# An antibody Fv against a helical phage protein

The target is a small phage protein, or possibly one domain of it. The site is mostly helical, with aromatic and aliphatic side chains next to a short, largely acidic loop.

Target sequence: MGNISLEEVKEYLRIDDDAGDQTLSTLLESAKEYLANAGVKESNNSLYKLAVMVWVAIHYEMDDRMLDKLKQSLQTMILQLREVSQ

Starting design: VH: QVQLVQSGAEVKETGESLNISCKVSGNSSTWFFVSWVRQMPGNGLEWMGRIDLEFGISNYRPSFQGHVTISADKSTSTAYLQWRSLKASDTAMYYCARFQHPSSGSSLNNGDRVIWGQGTMVTVSS VL: EIVMTQSPLTLPVTPGAPASISCRSSQSLVDSDGNNFLDWYLQKPGQSPQLLIYLASNRFSGVPDRFSGSGSGTDFTLKISRVEAEDVGVYYCMQSYRRKDFGQGTRLEIK

The predicted pose of the binder on its target:
Amino acid sequence: MGNISLEEVKEYLRIDDDAGDQTLSTLLESAKEYLANAGVKESNNSLYKLAVMVWVAIHYEMDDRMLDKLKQSLQTMILQLREVSQ
Amino acid sequence: QVQLVQSGAEVKETGESLNISCKVSGNSSTWFFVSWVRQMPGNGLEWMGRIDLEFGISNYRPSFQGHVTISADKSTSTAYLQWRSLKASDTAMYYCARFQHPSSGSSLNNGDRVIWGQGTMVTVSS
Amino acid sequence: EIVMTQSPLTLPVTPGAPASISCRSSQSLVDSDGNNFLDWYLQKPGQSPQLLIYLASNRFSGVPDRFSGSGSGTDFTLKISRVEAEDVGVYYCMQSYRRKDFGQGTRLEIK
């Protein structure tokens, strides 16, 4: 059972206000759903948390130049997490 | 080559609903983001928000949050901008656009990295 | 939200003369790698905006070399070495460091 709080997400992204809280909460839940659909169970594994953070960063920070690199990183993490879960 | 094709001009009255569209043609990649940009008459450009067409995940400029809905239909590669109840102040030109810059150290320098739709004029009379 | 301020807002220019447009951001647009997330767009009359300059100083494909961008941090400049009739329109700076914010626009007019 992995629990990633909104506060952890904000800490990772270095966000110090509440203006994006609704968006971040939605993104956090979407990240868990995406990973579950990719065959990755929610866990307290640090790699799982990083995968969630990368997903949220892709959709929140809007850094289009990094998109291809972040997508590739995320896919690599998913493959590794599937092995651990199995 | 990727193109963004928008729905036609709209003339509406205050209180009516509206859904305008932006169809992505020629898109073969995943994680395609579409932004909506407003241009009120005689004014500059305002970024409203964006959506990931693959996953239907939207992100809004806070001032537009709750005032419009950005959605997508993955099966048709179409993004939507929707109003539940139009106001006269919604009169504007609306563009959809894709913003993507070449990565540092990348040779990906194709001509469709920044793409704009042709615009949809929305006129709301009171 | 990053406030983008352009000057001048209207720029009348004699054909063949140089032109310069200033853009200032309320926050630094430079990342840890030294890239400045500031783009320049031209919106010609009746058209959608088109990209001219990305990452402060890089000309987009097909943009004439009379257009150049410079600046870093919070202060940026677009220069046109010799203005031509086809350059008429509204010029916008846009930050893409976090979300997108446009300047107010600079209307370039031929005298």

Every structure and outcome here is a computational prediction, and none has been checked in the laboratory. Numbering runs sequentially along each chain, not by an antibody scheme. Binder residues are marked HC (heavy chain) or LC (light chain), and unmarked residues belong to the target.

At the outset, HC W31, HC F33, HC F55 and HC I57 cover the helical face around W55, H59 and L67, and HC D52 hydrogen-bonds to H59. Both chains meet the stretch from M62 to R65. Each step is made on, and compared with, the template, meaning the best design so far.

## The helical face and the CDR3 loops

Step 1 combines HC F33Y, HC I57V and LC N35Y. HC F33 lies against H59 and L67, HC I57 against S30, W55 and H59, and LC N35 grazes R65. The variant comes out behind in the prediction. It has no reliable pose, so its contacts are unknown. An added hydroxyl near L67 or a shorter side chain over W55 could each weaken the packing.

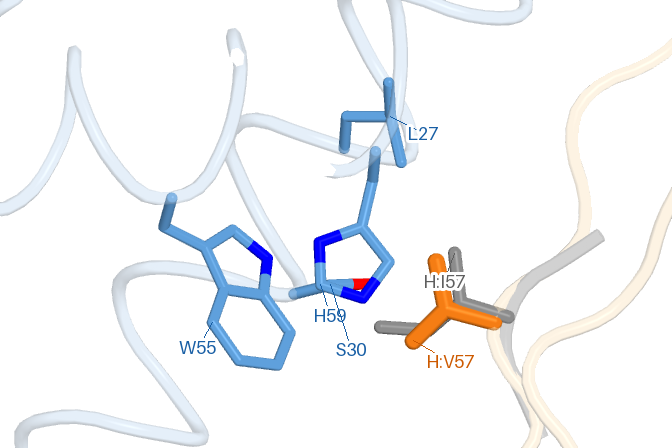
HC I57V beside target L27, S30, W55 and H59, with the old side chain gray, the new one orange and target residues blue. These views use one predicted model apiece and draw its polar contacts as dashes; only those that persist from model to model count as bonds in the text.

Step 2 makes HC Q100N, HC S104W and LC R99Y. HC Q100 rests on D64 and LC R99 on M62, while HC S104 has no lasting contact. The design ranks far worse and cannot be placed with confidence. Removing a positive charge near the acidic loop is one possible cost, and accommodating a bulky tryptophan is another.

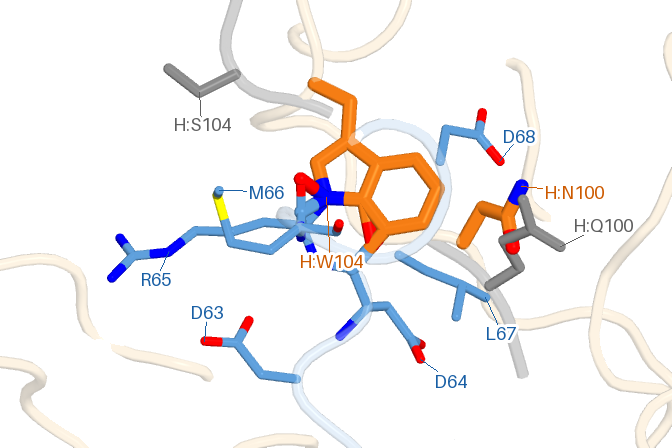
HC S104W and HC Q100N near target residues D63 through D68.

In step 3, HC S107W replaces a serine with no stable contact, and LC R98T an arginine that brushes I15, Y60 and E61. The modelled interface deteriorates, and no dependable pose emerges. The arginine's charge may matter near E61, though the tryptophan could equally be responsible.

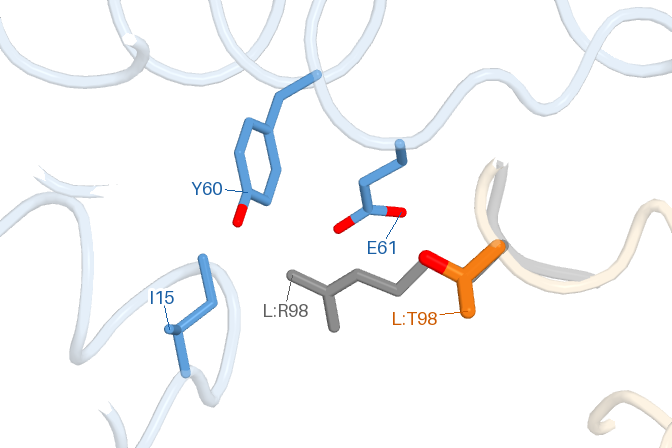
LC R98T, laid onto the template's pose, with target I15, Y60 and E61.

Step 4 pairs HC S103A with HC S104D. The first serine only skims R65, and the second makes no regular contact. The ranking is essentially unchanged, so the template stays. HC A103 lightly touches R65 and M66 and HC D104 finds no partner, which suggests that these small side chains contribute little in this pose.

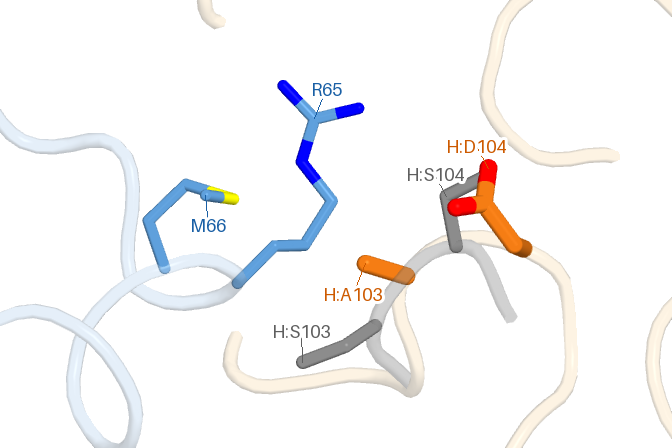
HC S103A and HC S104D near target R65 and M66.

## Around M62 and D64

Step 5 introduces HC N59Q, LC D33G and LC R99E. HC N59 sits against T23 and M62 and hydrogen-bonds to the backbone of H59; LC D33 grazes R65, and LC R99 lies on M62. The variant falls far behind in the prediction, with no trustworthy pose. A glutamate near E61, D63 and D64 may be repelled, and the longer glutamine may miss the backbone bond.

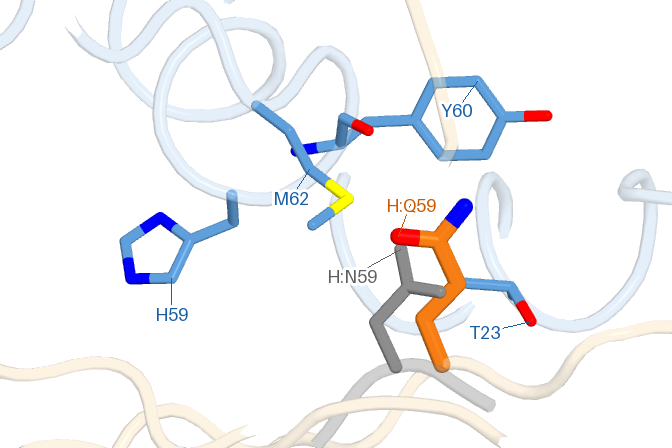
HC N59Q with target T23, H59, Y60 and M62.

Step 6 brings HC F33I, HC R50Y and LC F37W. HC F33 covers H59 and L67, and LC F37 leans on R65. HC R50 hydrogen-bonds to the backbone of I58 and H59, lies against M62 and forms a salt bridge with D64. The modelled interface deteriorates sharply, leaving the pose uncertain. Reshaping several contact residues at once may spoil the fit, but no single mutation can be blamed.

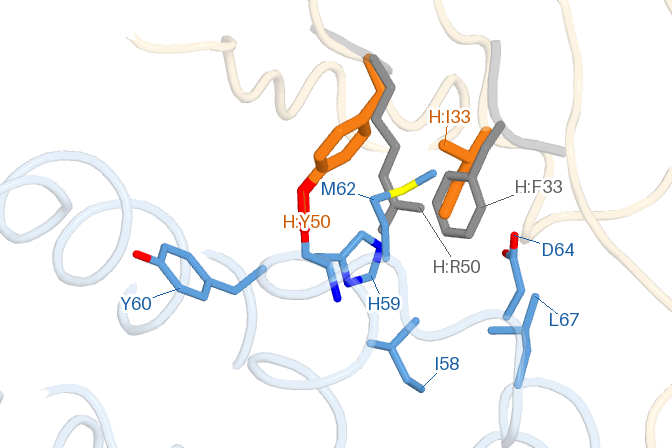
HC R50Y and HC F33I among target I58, H59, Y60, M62, D64 and L67.

Step 7 tries HC F33I with HC L108K and LC R99F. The phenylalanine contacts H59 and L67, the arginine contacts M62, and the leuc­ine has no steady partner. This design ranks worse and yields no credible pose. Every replacement of HC F33 or LC R99 so far belongs to a losing design, hinting that the original residues suit the site, although none is changed alone.

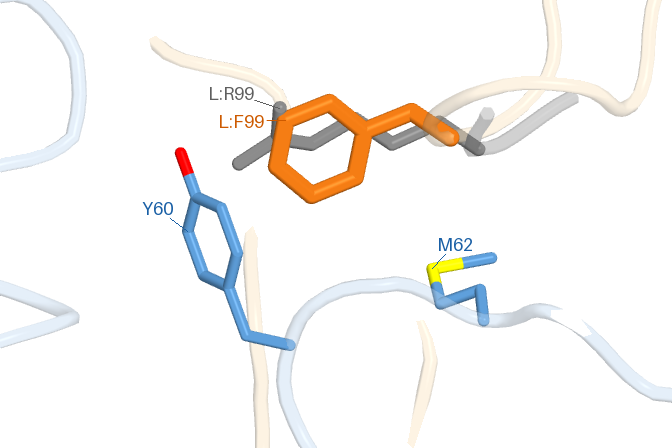
LC R99F beside target Y60 and M62.

Step 8 makes HC R50I, LC F37A and LC K100R. HC R50 bonds to the I58 and H59 backbone and contacts M62 and D64, LC F37 rests on R65, and LC K100 pairs with D64. The variant comes out ahead in the prediction and becomes the template, carrying all three mutations forward.

The pose shifts. HC I50 nestles against M62 and D64, LC R100 keeps the salt bridge, and LC A37 hardly reaches R65. HC F33 leaves H59 for M62 and D64, HC W31 gains Y34, and both HC W47 and LC R99 release M62. A plausible reading is that a compact hydrophobic side chain suits the methionine while the light chain satisfies the aspartate's charge, but the credit cannot be divided.

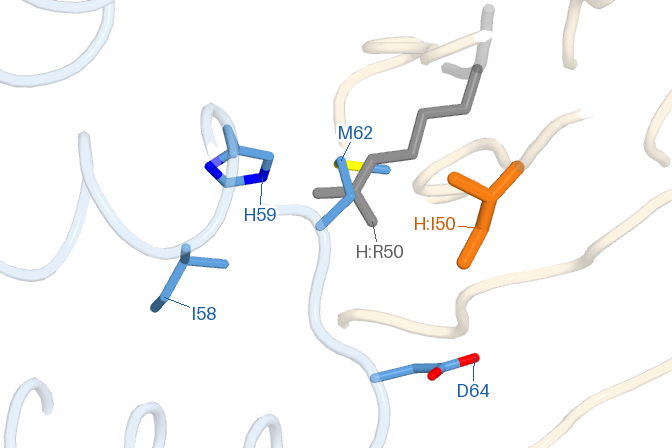
HC R50I with target I58, H59, M62 and D64.

## W55 and the helix from R65 to K71

Step 9 combines HC F55Q, HC I57P and HC F99L. In the current template, HC F55 lies on Y34 and W55, HC I57 on L27, W55 and H59, and HC F99 just reaches D64 and R65. The result ranks worse.

HC Q55 and HC P57 keep their predecessors' partners, the proline adding S30, while HC L99 brushes only D64. In a shifted pose, HC W31 loses Y34 and W55 and HC T30 loses its backbone bond to K71, though HC F33 and HC N59 gain contacts. Proline may constrain CDR-H2 unfavorably, but the contacts do not settle the cause.

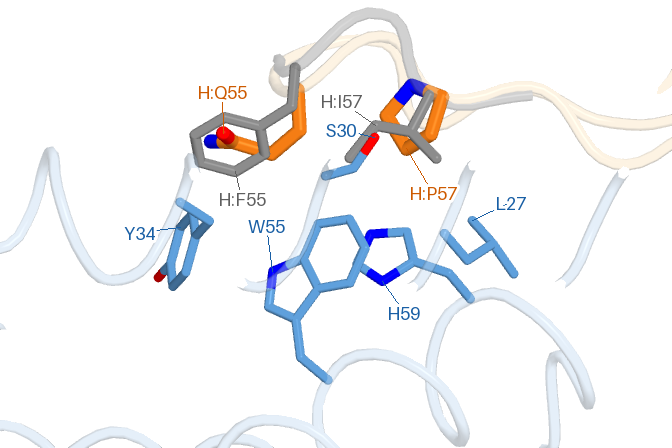
HC I57P and HC F55Q with target L27, S30, Y34, W55 and H59, the old binder laid onto the new pose.

Step 10 makes HC F99L, HC Q100R and LC R98N. HC F99 grazes D64 and R65, HC Q100 now hydrogen-bonds to D68, and LC R98 lightly touches E61. The design lands far behind in the prediction, without a convincing pose. Since both the shorter asparagine and the longer arginine at HC 100 appear in large setbacks, glutamine may have the size that fits, though other mutations accompany each.

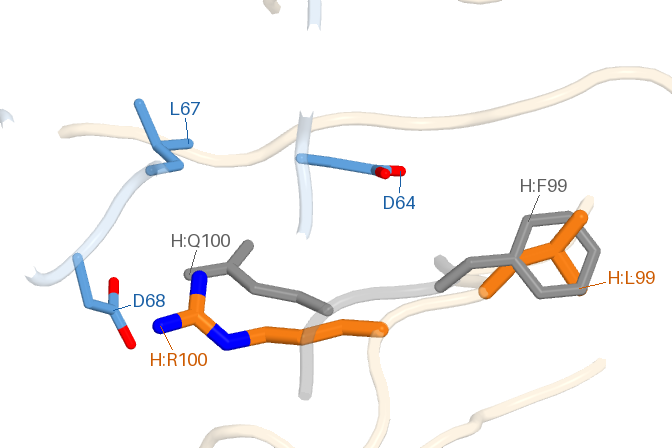
HC Q100R and HC F99L, laid onto the template's pose, with target D64, L67 and D68.

Step 11 introduces HC S29T, HC P102Y and LC D33T. HC S29 skims K71, LC D33 skims K69, and HC P102 has no persistent contact. The modelled interface deteriorates. HC Y102 now lies against R65, while neither threonine holds a contact. Losing the proline's rigidity, or the aspartate's charge near a lysine, may outweigh the added packing.

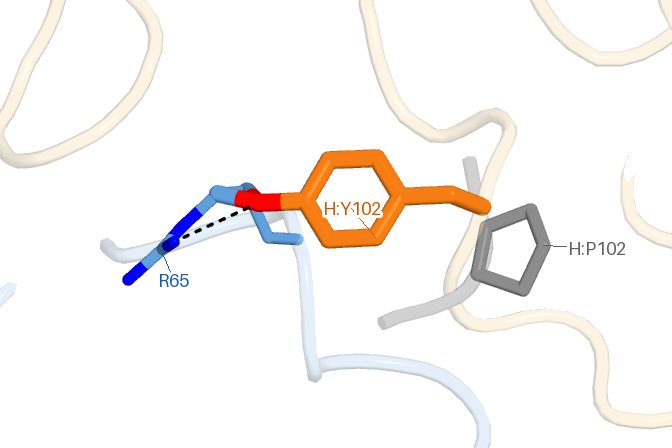
HC P102Y beside target R65.

Step 12 pairs HC S28I with HC T30P. The serine has no regular partner, and the threonine's backbone hydrogen-bonds to K71. The variant ranks worse. HC I28 stays off the target, HC P30 merely brushes K71, and HC F33 picks up I58. Proline may distort CDR-H1, or the isoleucine may add exposed hydrophobic surface for no return.

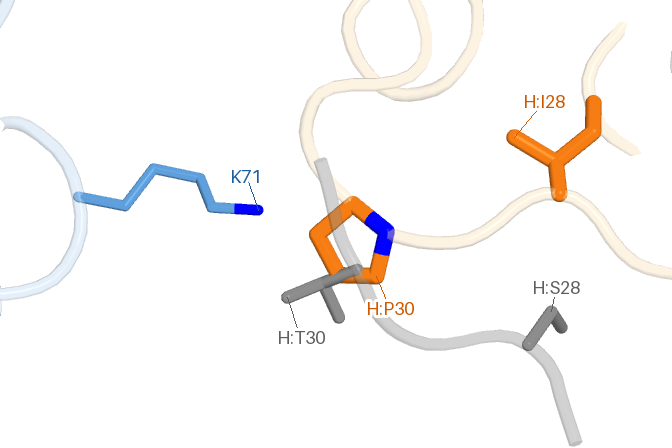
HC T30P and HC S28I near target K71.

## The light chain at D64 and R65

Step 13 makes HC F55A and LC A37W. The phenylalanine rests on Y34 and W55, and the alanine scarcely meets R65. The modelled interface improves, and both mutations pass into a new template.

LC W37 lies across D64 and R65, and LC Y97 now both leans on R65 and hydrogen-bonds to it through the backbone. HC A55 only grazes W55 and H59, HC W31 loses Y34 and W55, and HC T30 gives up its bond to K71. A broad aromatic ring suits an arginine side chain, so gains at R65 may outweigh those losses, although neither mutation is tested alone. The same tryptophan appears in the setback of step 6, so its value may depend on its neighbors.

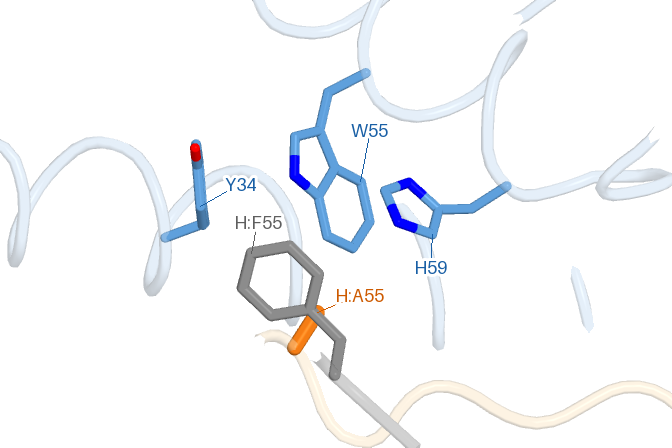
HC F55A with target Y34, W55 and H59.

Step 14 combines HC I50N and LC Y97D. The isoleucine sits on M62, and the tyrosine packs and bonds with R65. The design ranks far worse.

HC N50 still touches M62, and LC D97 forms a salt bridge with R65 but also approaches the like charge of D63. As the pose shifts, HC W31 trades L67 for a backbone bond to K71, HC Q100 bonds to D68, and LC W37 loses D64. The new salt bridge probably cannot offset repulsion, the lost ring and a more polar partner for M62.

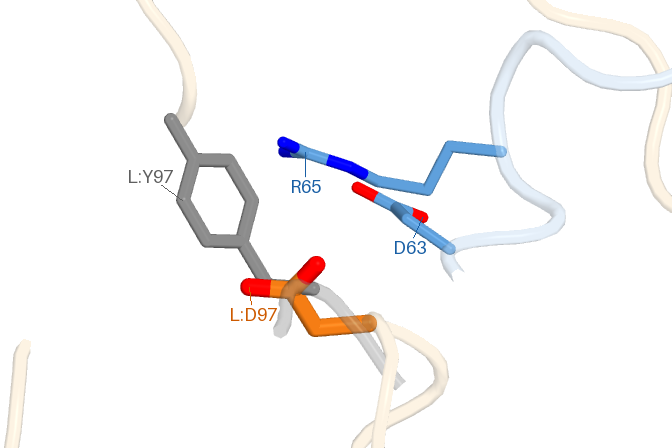
LC Y97D with target D63 and R65.

Step 15 makes HC T30P, HC F32M and LC R100P. Neither heavy-chain residue has a steady contact here, whereas LC R100 pairs with D64 and hydrogen-bonds to the M62 backbone. The variant comes out far behind in the prediction.

Neither proline holds the target, and HC M32 just reaches K71. LC W37 loses D64 and LC R98 its salt bridge to E61, while HC Q100 gains D64 and LC R99 bonds to the Y60 backbone. Removing the charged partner of D64 is the likeliest cause, though either proline could also disturb its loop.

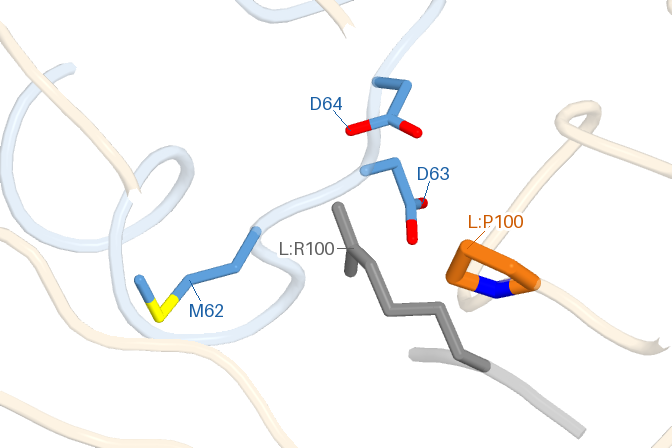
LC R100P with target M62, D63 and D64.

## The interface as a whole

The best design comes from step 13 and differs from the start by HC R50I, HC F55A, LC F37W and LC K100R. It ranks far better than the starting design, and its predicted interface is moderately confident.

Final design: VH: QVQLVQSGAEVKETGESLNISCKVSGNSSTWFFVSWVRQMPGNGLEWMGIIDLEAGISNYRPSFQGHVTISADKSTSTAYLQWRSLKASDTAMYYCARFQHPSSGSSLNNGDRVIWGQGTMVTVSS VL: EIVMTQSPLTLPVTPGAPASISCRSSQSLVDSDGNNWLDWYLQKPGQSPQLLIYLASNRFSGVPDRFSGSGSGTDFTLKISRVEAEDVGVYYCMQSYRRRDFGQGTRLEIK

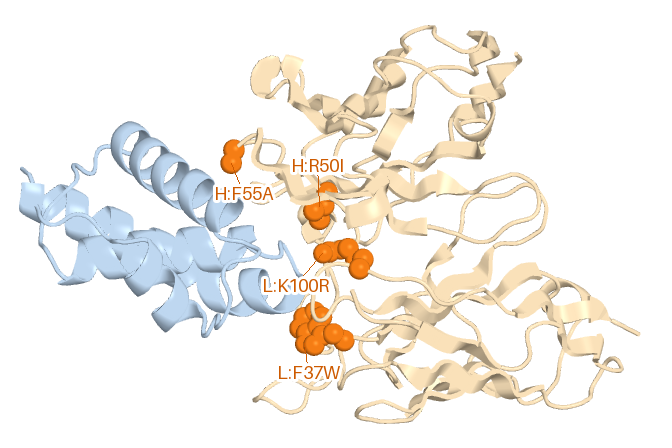
The final complex, with the target pale blue, the binder pale orange and side chains that differ from the start as orange spheres.

On the helical face, the predictions favor hydrophobic cover: HC W31 over I58, H59, L67, K71 and L74, HC F33 over M62 and L67, and HC I57 over L27, W55 and H59. HC I50 gives M62 a compact aliphatic partner, and HC 55 can be small. Polar contacts from HC D52 to H59 and HC S103 to D68 complete this side, with HC Q100 against L67.

At the acidic loop they favor positive charge, with LC R98 and LC R99 pairing with E61 and LC R100 with D64. Neighboring R65 is best served by the aromatic rings of LC W37 and LC Y97. The predictions argue against acidic residues in CDR-L3, removal of its arginines, new prolines in the contacting loops, and replacement of HC F33 or HC Q100. Because every step combines mutations, these preferences are inferences from patterns rather than isolated effects.